A minibinder for a Bacteroidota pyrophosphokinase

The target is 2-amino-4-hydroxy-6-hydroxymethyldihydropteridine pyrophosphokinase from Bacteroidota.

Target sequence: MNRLFLITGGNIGDRKKNLETAAALIQKQIGKIIRLSAMYETEAWGITNQPAFYNQVLEIDTLLSAREVLHLILKIEEEMGRKRTIKNAARIIDIDILFFNNEIINEQNLIIPHPEIANRRFVLLPLLELDPTKLHPVLNKSIRELLAETKDKLKAIPVQTAATSDQSTSK

Starting minibinder: PTAAESLEDLRRSLRELRRLITVSAKAFGLLYAQILSTINDVANDNPDDQDTQQALGAIKGSLREAWRAFKYQ

Modelled complex:
């Protein structure tokens, strides 16, 4: 049994529904989702004409190898793109491997841990939510330490679904 | 050269080719991370320079496309 961390992201269409669809396909094809982070919206940065991304991290138990996981990720991305019939446009979903156990992999089309982790708040914040003490096997720092050290100032904000009611009745 | 010698030369060359792929993948990942680190430094050093911020956004987009190209090889 392998412990897998995936990140999903998208900035086209119904971003929440697209991430939910990706999570369902991941559980069906790749492995059991143990935990989901909140979805995070990346703060707009500079002058841009692209919609903001939603990102979510998934912690998964899988029997598959890292290369088998990559193959299925690419298949899922293609299936979601083809269902939308979007050609030559940005994909509606991106799925990337952040960690596979504590392994370090550098192969054709496969790099683990993902090179973005230490430099992007939209990766570190959902990872912190799931496993703040997990060590990065190359950098030998926890997710908490990486977030404290990162120079990325671009905010990633959890997507709110409903406001909590005021429960104070006191006096 | 015998067939056996040729086969062994081919196997050795294939091992070397695979080694170069590993070195290239590692170099790609290190440069990718360095580019992101530099983007963060430049963004932080130039917070009010709108031309620079716009250029960094475009560079981030190009970096994402490079990752996709690597991933879909």
């Amino acid at each position: 049994m392998n412990r897998l961390f995936l990140i999903t992201g998208g900035n086209i269409g119904d971003r929440k529904k697209n991430l939910e669809t990706a999570a369902a396909l991941i559980q069906k094809q790749i492995g059991k989702i143990i935990r989901l982070s909140a979805m995070y919206e990346t703060e707009a940065w500079g002058i841009t004409n692209q919609p903001a991304f939603y990102n979510q991290v998934l912690e998964i138990d899988t029997l598959l190898s890292a290369r088998e996981v990559l193959h299925l990720i690419l298949k899922i991305e293609e299936e979601m793109g083809r269902k939308r019939t979007i050609k030559n446009a940005a994909r509606i979903i991106d799925i990337d491997i952040l960690f596979f156990n504590n392994e370090i992999i550098n192969e054709q089309n496969l790099i683990i841990p993902h090179p973005e982790i230490a430099n992007r708040r939209f990766v570190l914040l959902p990872l912190l939510e799931l496993d703040p003490t997990k060590l990065h096997p190359v950098l030998n720092k926890s997710i908490r330490e990486l977030l404290a050290e990162t120079k990325d100032k671009l905010k990633a904000i959890p997507v709110q679904t409903a406001a909590t009611s005021d429960q104070s009745t006191s006096k | 050269p015998t067939a056996a010698e040729s086969l062994e030369d081919l196997r050795r060359s294939l091992r070397e080719l695979r080694r170069l792929i590993t070195v290239s993948a590692k170099a790609f990942g290190l440069l990718y991370a360095q580019i992101l680190s530099t983007i963060n430094d430049v963004a932080n050093d130039n917070p009010d320079d709108q031309d620079t911020q716009q250029a960094l956004g475009a560079i981030k987009g190009s970096l994402r496309e490079a990752w996709r190209a690597f991933k879909y090889q």

Every structure and binding outcome here is a computed prediction, with no measurement behind it.

1. For the Y72R mutant, we'd expect binding on par with the starting design, our running best. In the binder's third helix, Tyr72 rests against the target's Leu74 and hydrogen-bonds to its Glu77. Arginine keeps the Leu74 contact and makes a salt bridge to Glu77, so either side chain seems able to serve both partners. We keep tyrosine.

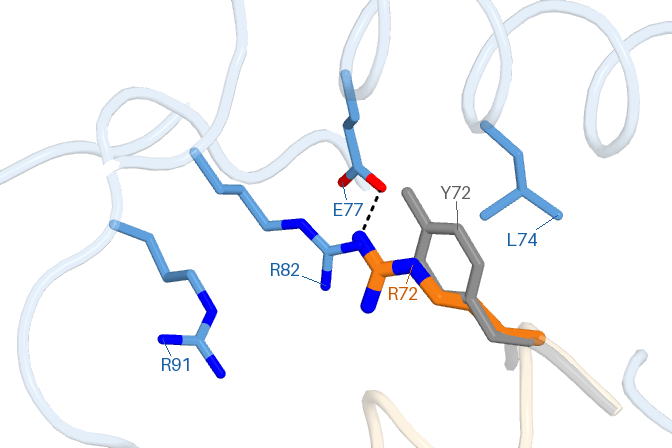
Y72R near target Leu74, Glu77 and Arg91, with the old side chain gray, the new one orange and target residues blue. Dashes in these pictures mark polar contacts in a single prediction; the discussion ignores those that don't recur across predictions.

2. The G29K+S37N mutant probably binds much worse. Both positions lie in the second helix, where Gly29 grazes the target's Ile111 and Pro115, and Ser37 grazes its Asn119. The mutant yields no reliable bound structure. A long lysine may not fit where glycine sat, but we can't separate the two replacements.

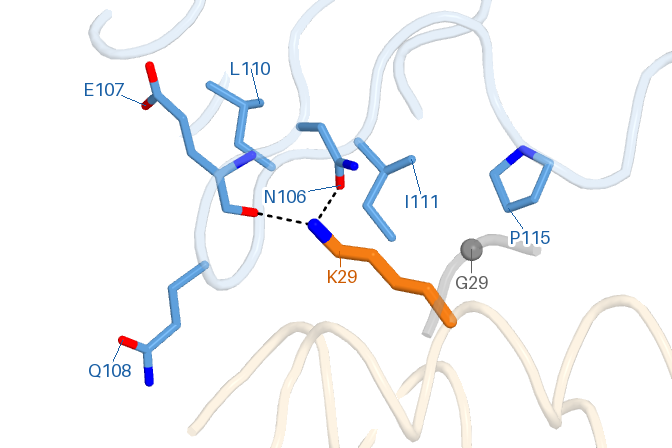
G29K with target Asn106, Leu110, Ile111 and Pro115.

3. With L63K introduced, predicted affinity falls sharply. Leu63, in the third helix, has no lasting contact with the target, yet with lysine there the binder finds no convincing placement. The contacts don't explain this. Perhaps the leucine helps hold the binder's helices together, a job that a charged side chain does poorly.

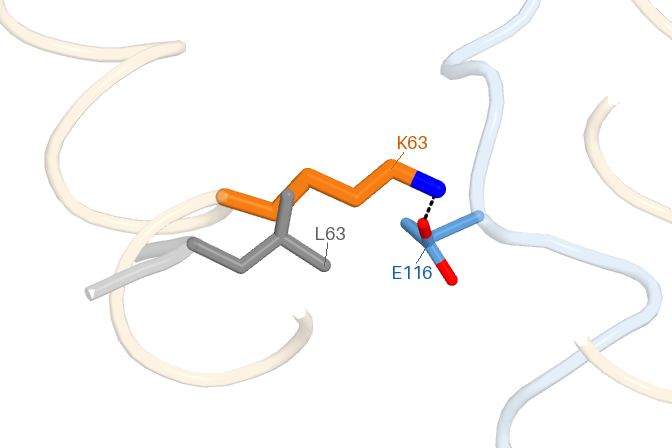
L63K beside target Glu116.

4. A25V+F70P is a large predicted loss for binding. The binder's Ala25 sits against target Asn106 and Glu107, while its Phe70 covers Asn109, Leu110 and Ile111. No trustworthy complex emerges for the mutant. Proline removes the aromatic ring and tends to break helices, which makes it the natural suspect, though valine could contribute too.

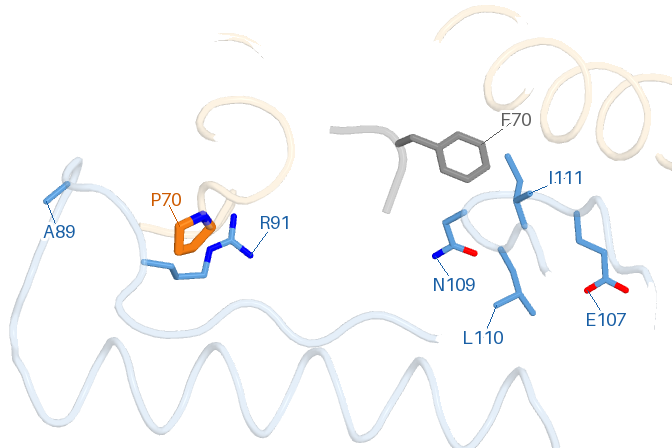
F70P laid onto the earlier design's pose, with target Asn109, Leu110 and Ile111.

5. For A43S, we compute essentially unaltered binding. Ala43, in the second helix, touches the target's Trp45, and the more polar serine makes no persistent contact. That small patch of nonpolar surface apparently matters little by itself. Alanine stays.

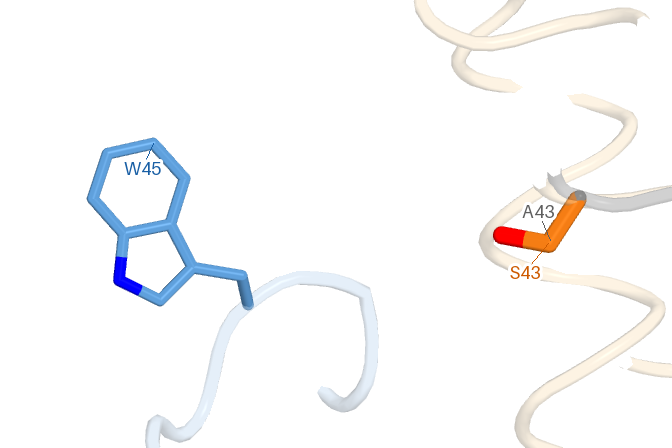
A43S next to target Trp45.

6. We'd expect the S37A mutant to match the running best. Serine and alanine both just brush the target's Asn119, and elsewhere the binder's Gln53 picks up a hydrogen bond involving the backbone at target Trp45. The serine hydroxyl looks dispensable, but removing it brings no benefit, so it remains.

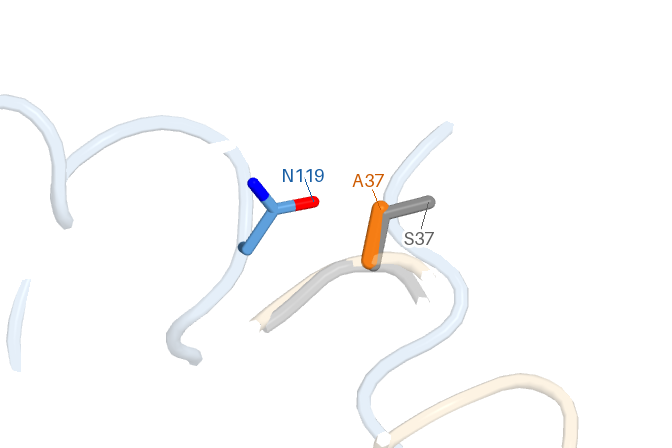
S37A next to target Asn119.

7. The N40P+F70L mutant binds far worse, in all likelihood. The binder's Asn40 hydrogen-bonds to the backbone of target Asn119 and lies against Lys151 and Asp152, while Phe70 covers the stretch from Asn109 to Ile111. The mutant has no dependable binding arrangement. Proline could distort the second helix, and leucine offers less surface than phenylalanine. Either might be responsible.

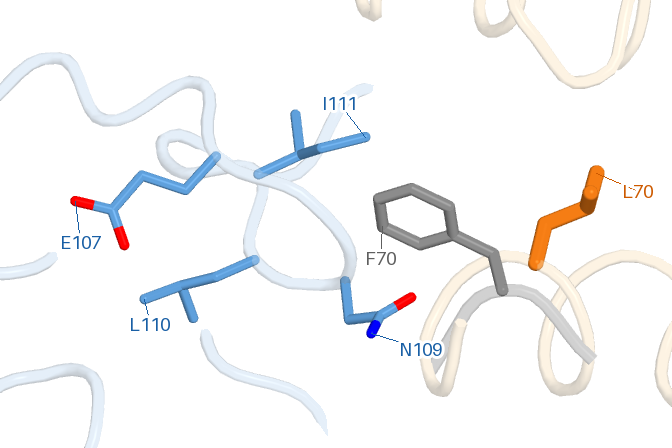
F70L with target Glu107, Asn109, Leu110 and Ile111.

8. With N40G+L56V, modelled affinity falls. Glycine gives up the contacts of Asn40 and only skims the target's Trp45, whereas valine still touches Trp45 as Leu56 did. The binder's Gln53 gains contacts with target Ile47, but its Asp41 loses a salt bridge to Lys151 and its Trp67 a hydrogen bond to His114. The lost contacts point toward position 40, although neither replacement is tested alone.

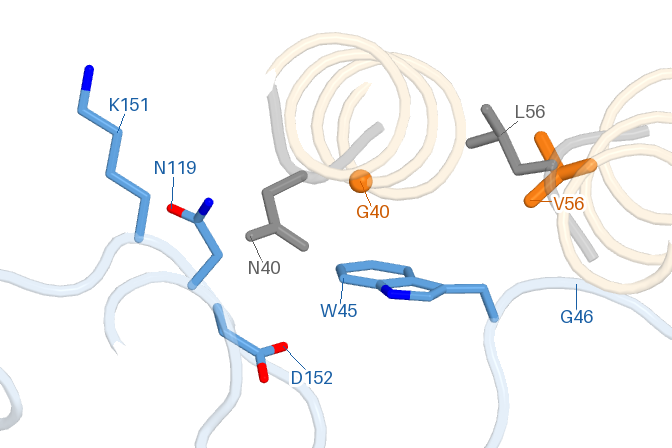
N40G+L56V with target Trp45, Asn119, Lys151 and Asp152.

9. Q54R is predicted to be binding-neutral. In the third helix, glutamine and arginine alike make only glancing contact with the target's Ile47. The added positive charge finds no partner, which may be why it makes so little difference. We stay with glutamine.

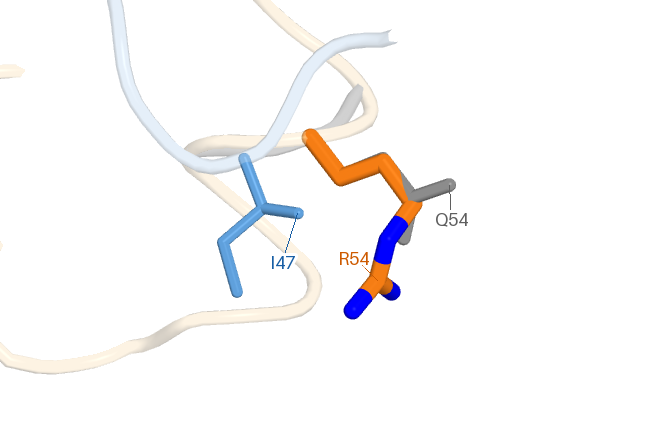
Q54R beside target Ile47.

10. For K71R, the calculation gives weaker binding. The binder's Lys71 is richly connected: it lies along target Leu70 and Leu74, forms salt bridges with Glu77 and Asp96, and hydrogen-bonds to the backbone of Ile95, while its own backbone bonds to Asn109. Arginine preserves the salt bridges but loses Leu70 and Asn109, and the neighboring binder residue Tyr72 lets go of Glu77. We can infer that shape matters here as well as charge, with lysine's compact tip fitting better.

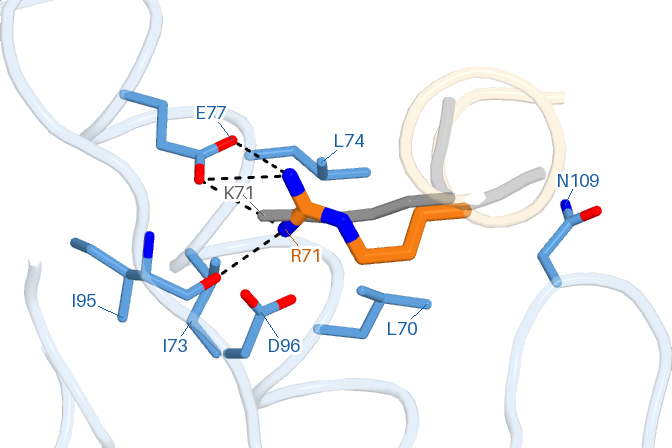
K71R among target Leu70, Leu74, Glu77, Ile95, Asp96 and Asn109.

11. For the G57M mutant, we'd expect about the same binding as the running best. Gly57, in the third helix, is on the fringe of the target's Trp45, and methionine merely grazes Ile47 instead. The binder's Trp67 also loses its hydrogen bond to target His114, at no evident cost. There seems to be room for a larger side chain, but no reward, and glycine stays.

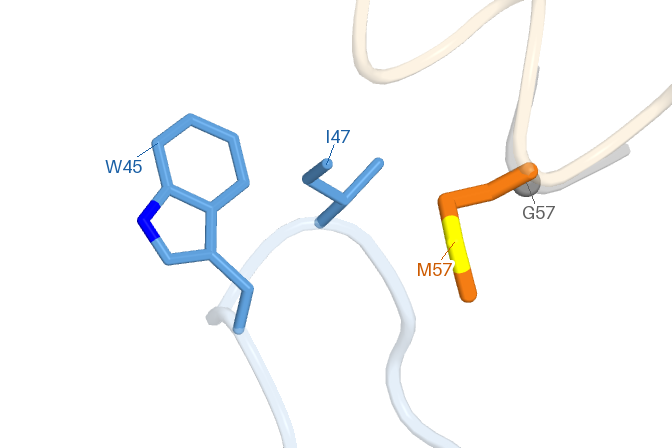
G57M near target Trp45 and Ile47.

12. The Y32N mutant probably binds about equally well. Tyr32, in the second helix, leans on the target's Pro115 and Glu116 and hydrogen-bonds to the latter. Asparagine touches both without that bond, and the binder's Phe28 now meets target Ile111. Either the bond is worth little or the new contact makes up for it. We're still on the starting design.

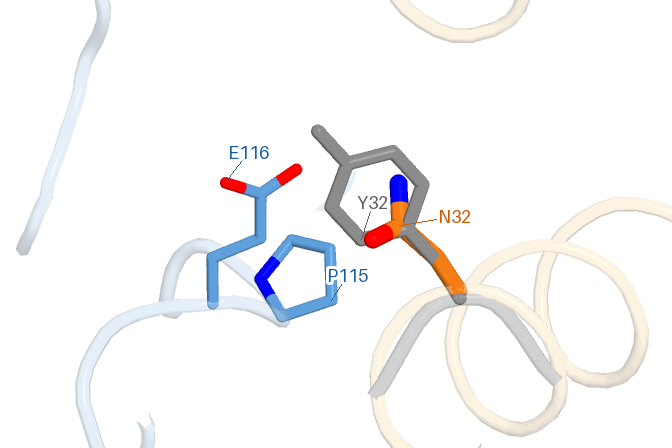
Y32N with target Pro115 and Glu116.

13. With Q53L+K60D introduced, predicted affinity rises. Both positions are in the third helix. Leucine trades the hydrogen bond from Gln53 to the target's Trp45 for nonpolar contact with it. Lys60 held a positive charge close to target Arg120, and aspartate turns that into a salt bridge while still touching Trp45. The binder's Gln54 also gains a bond to the backbone of target Ile47, though contacts with Gln108, Asn119 and His114 drop away and binder Arg64 comes near Arg120. Swapping repulsion for attraction is an appealing explanation, but we can't apportion the credit. Both replacements enter the running best.

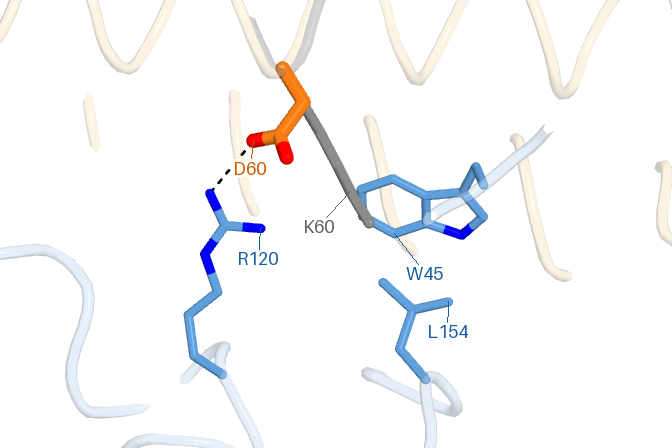
K60D with target Trp45, Arg120 and Leu154.

14. W67V is a major loss for predicted binding. The binder's Trp67 spreads across target Asp96, Ile111, His114 and Pro115, and hydrogen-bonds to Asp96. Valine holds on to none of them, and contacts gained by the binder's Phe28, Tyr32 and Ala33 don't compensate. The broad indole ring looks like an anchor, filling a space that a short branched side chain cannot.

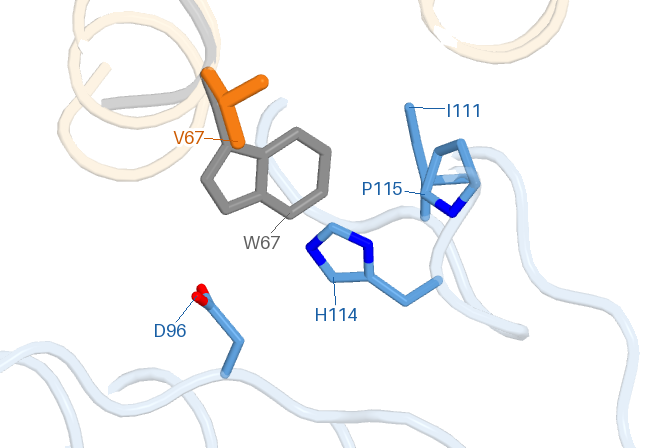
W67V among target Asp96, Ile111, His114 and Pro115.

15. For A25L+N40Q, we compute weaker binding. Leucine meets the target's Asn106 and Glu107 just as Ala25 does. Glutamine retains the bond from position 40 to the backbone of target Asn119, but exchanges contact with Lys151 for Trp45 and Asn119. Some contacts form elsewhere, while the binder's Leu53 leaves Trp45 and its Trp67 stops pressing against Asp96. The longer side chains may shift how the binder sits, though we can't say which is at fault.

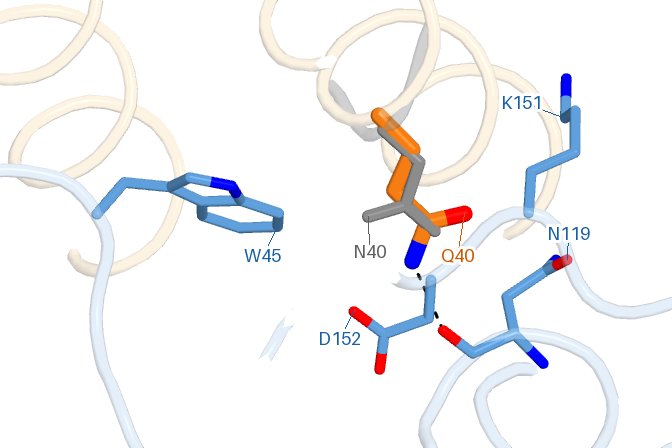
N40Q with target Trp45, Asn119, Lys151 and Asp152.

16. For the L36S mutant, we'd expect stronger binding than the running best's. Leu36, in the second helix, lies against the target's Glu116, Asn119 and Arg120, all polar residues. Serine hydrogen-bonds to Glu116 and Asn119, and the backbone of binder Ala33 regains its bond to Asn119. In exchange, binder Tyr32 loses its bond to Glu116, Leu53 leaves Trp45, and Asp60 sits near the like charge of Glu116. Serine plausibly satisfies polar groups that leucine only covered. It joins the running best.

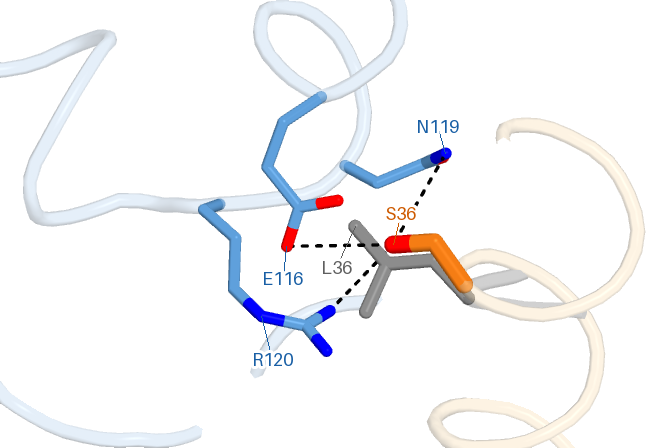
L36S with target Glu116, Asn119 and Arg120.

17. The S36W mutant likely binds about as well as the running best. Tryptophan gives up serine's hydrogen bonds but spans the target's Glu116, Asn119 and Arg120 and reaches Trp45. The binder's Tyr32 and Leu53 recover their lost contacts, and Asp60 is no longer close to Glu116. So small size isn't required here: hydrogen bonding and broader coverage may be alternative solutions, and leucine offered neither. We keep serine.

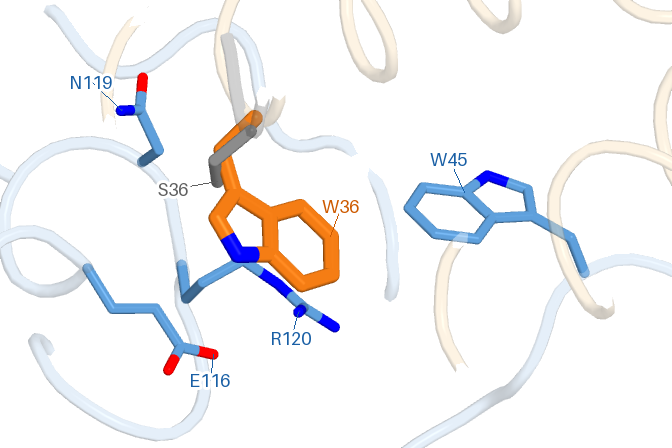
S36W with target Trp45, Glu116, Asn119 and Arg120.

The best design overall is Q53L+K60D+L36S. It is predicted to bind far better than the starting design, with a confidently modelled interface.

Final sequence: PTAAESLEDLRRSLRELRRLITVSAKAFGLLYAQISSTINDVANDNPDDQDTLQALGAIDGSLREAWRAFKYQ

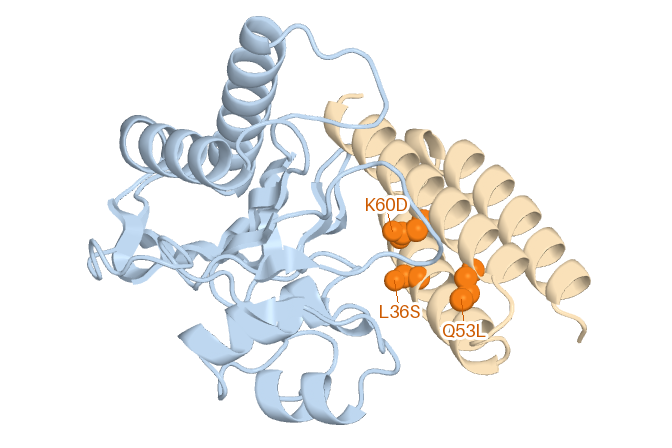
The whole final complex, with the target pale blue, the binder pale orange and the side chains that differ from the start as orange spheres.

So what does this target want? The predictions most clearly favor two anchors on the binder's third helix: a broad tryptophan at 67, against target Asp96, Ile111, His114 and Pro115, and a lysine at 71, reaching Glu77 and Asp96. They also favor keeping Leu63, despite its lack of steady target contact.

Around the target's Glu116, Asn119 and Arg120, they favor a hydrogen-bonding serine at binder position 36, with tryptophan as an alternative. Aspartate at 60, opposite Arg120, is favored together with leucine at 53. Binder Asn40, bonded to the backbone of target Asn119, and Phe70, covering Asn109 to Ile111, look worth preserving, as do the small Ala25 and Gly29, though all were changed only in pairs. Binder positions 32, 37, 43, 54, 57 and 72 each tolerate a replacement without predicted gain.

The predictions argue against shrinking Trp67, burdening position 63 with a positive charge, putting proline into the contacting helices, and assuming that arginine can stand in for a closely fitted lysine.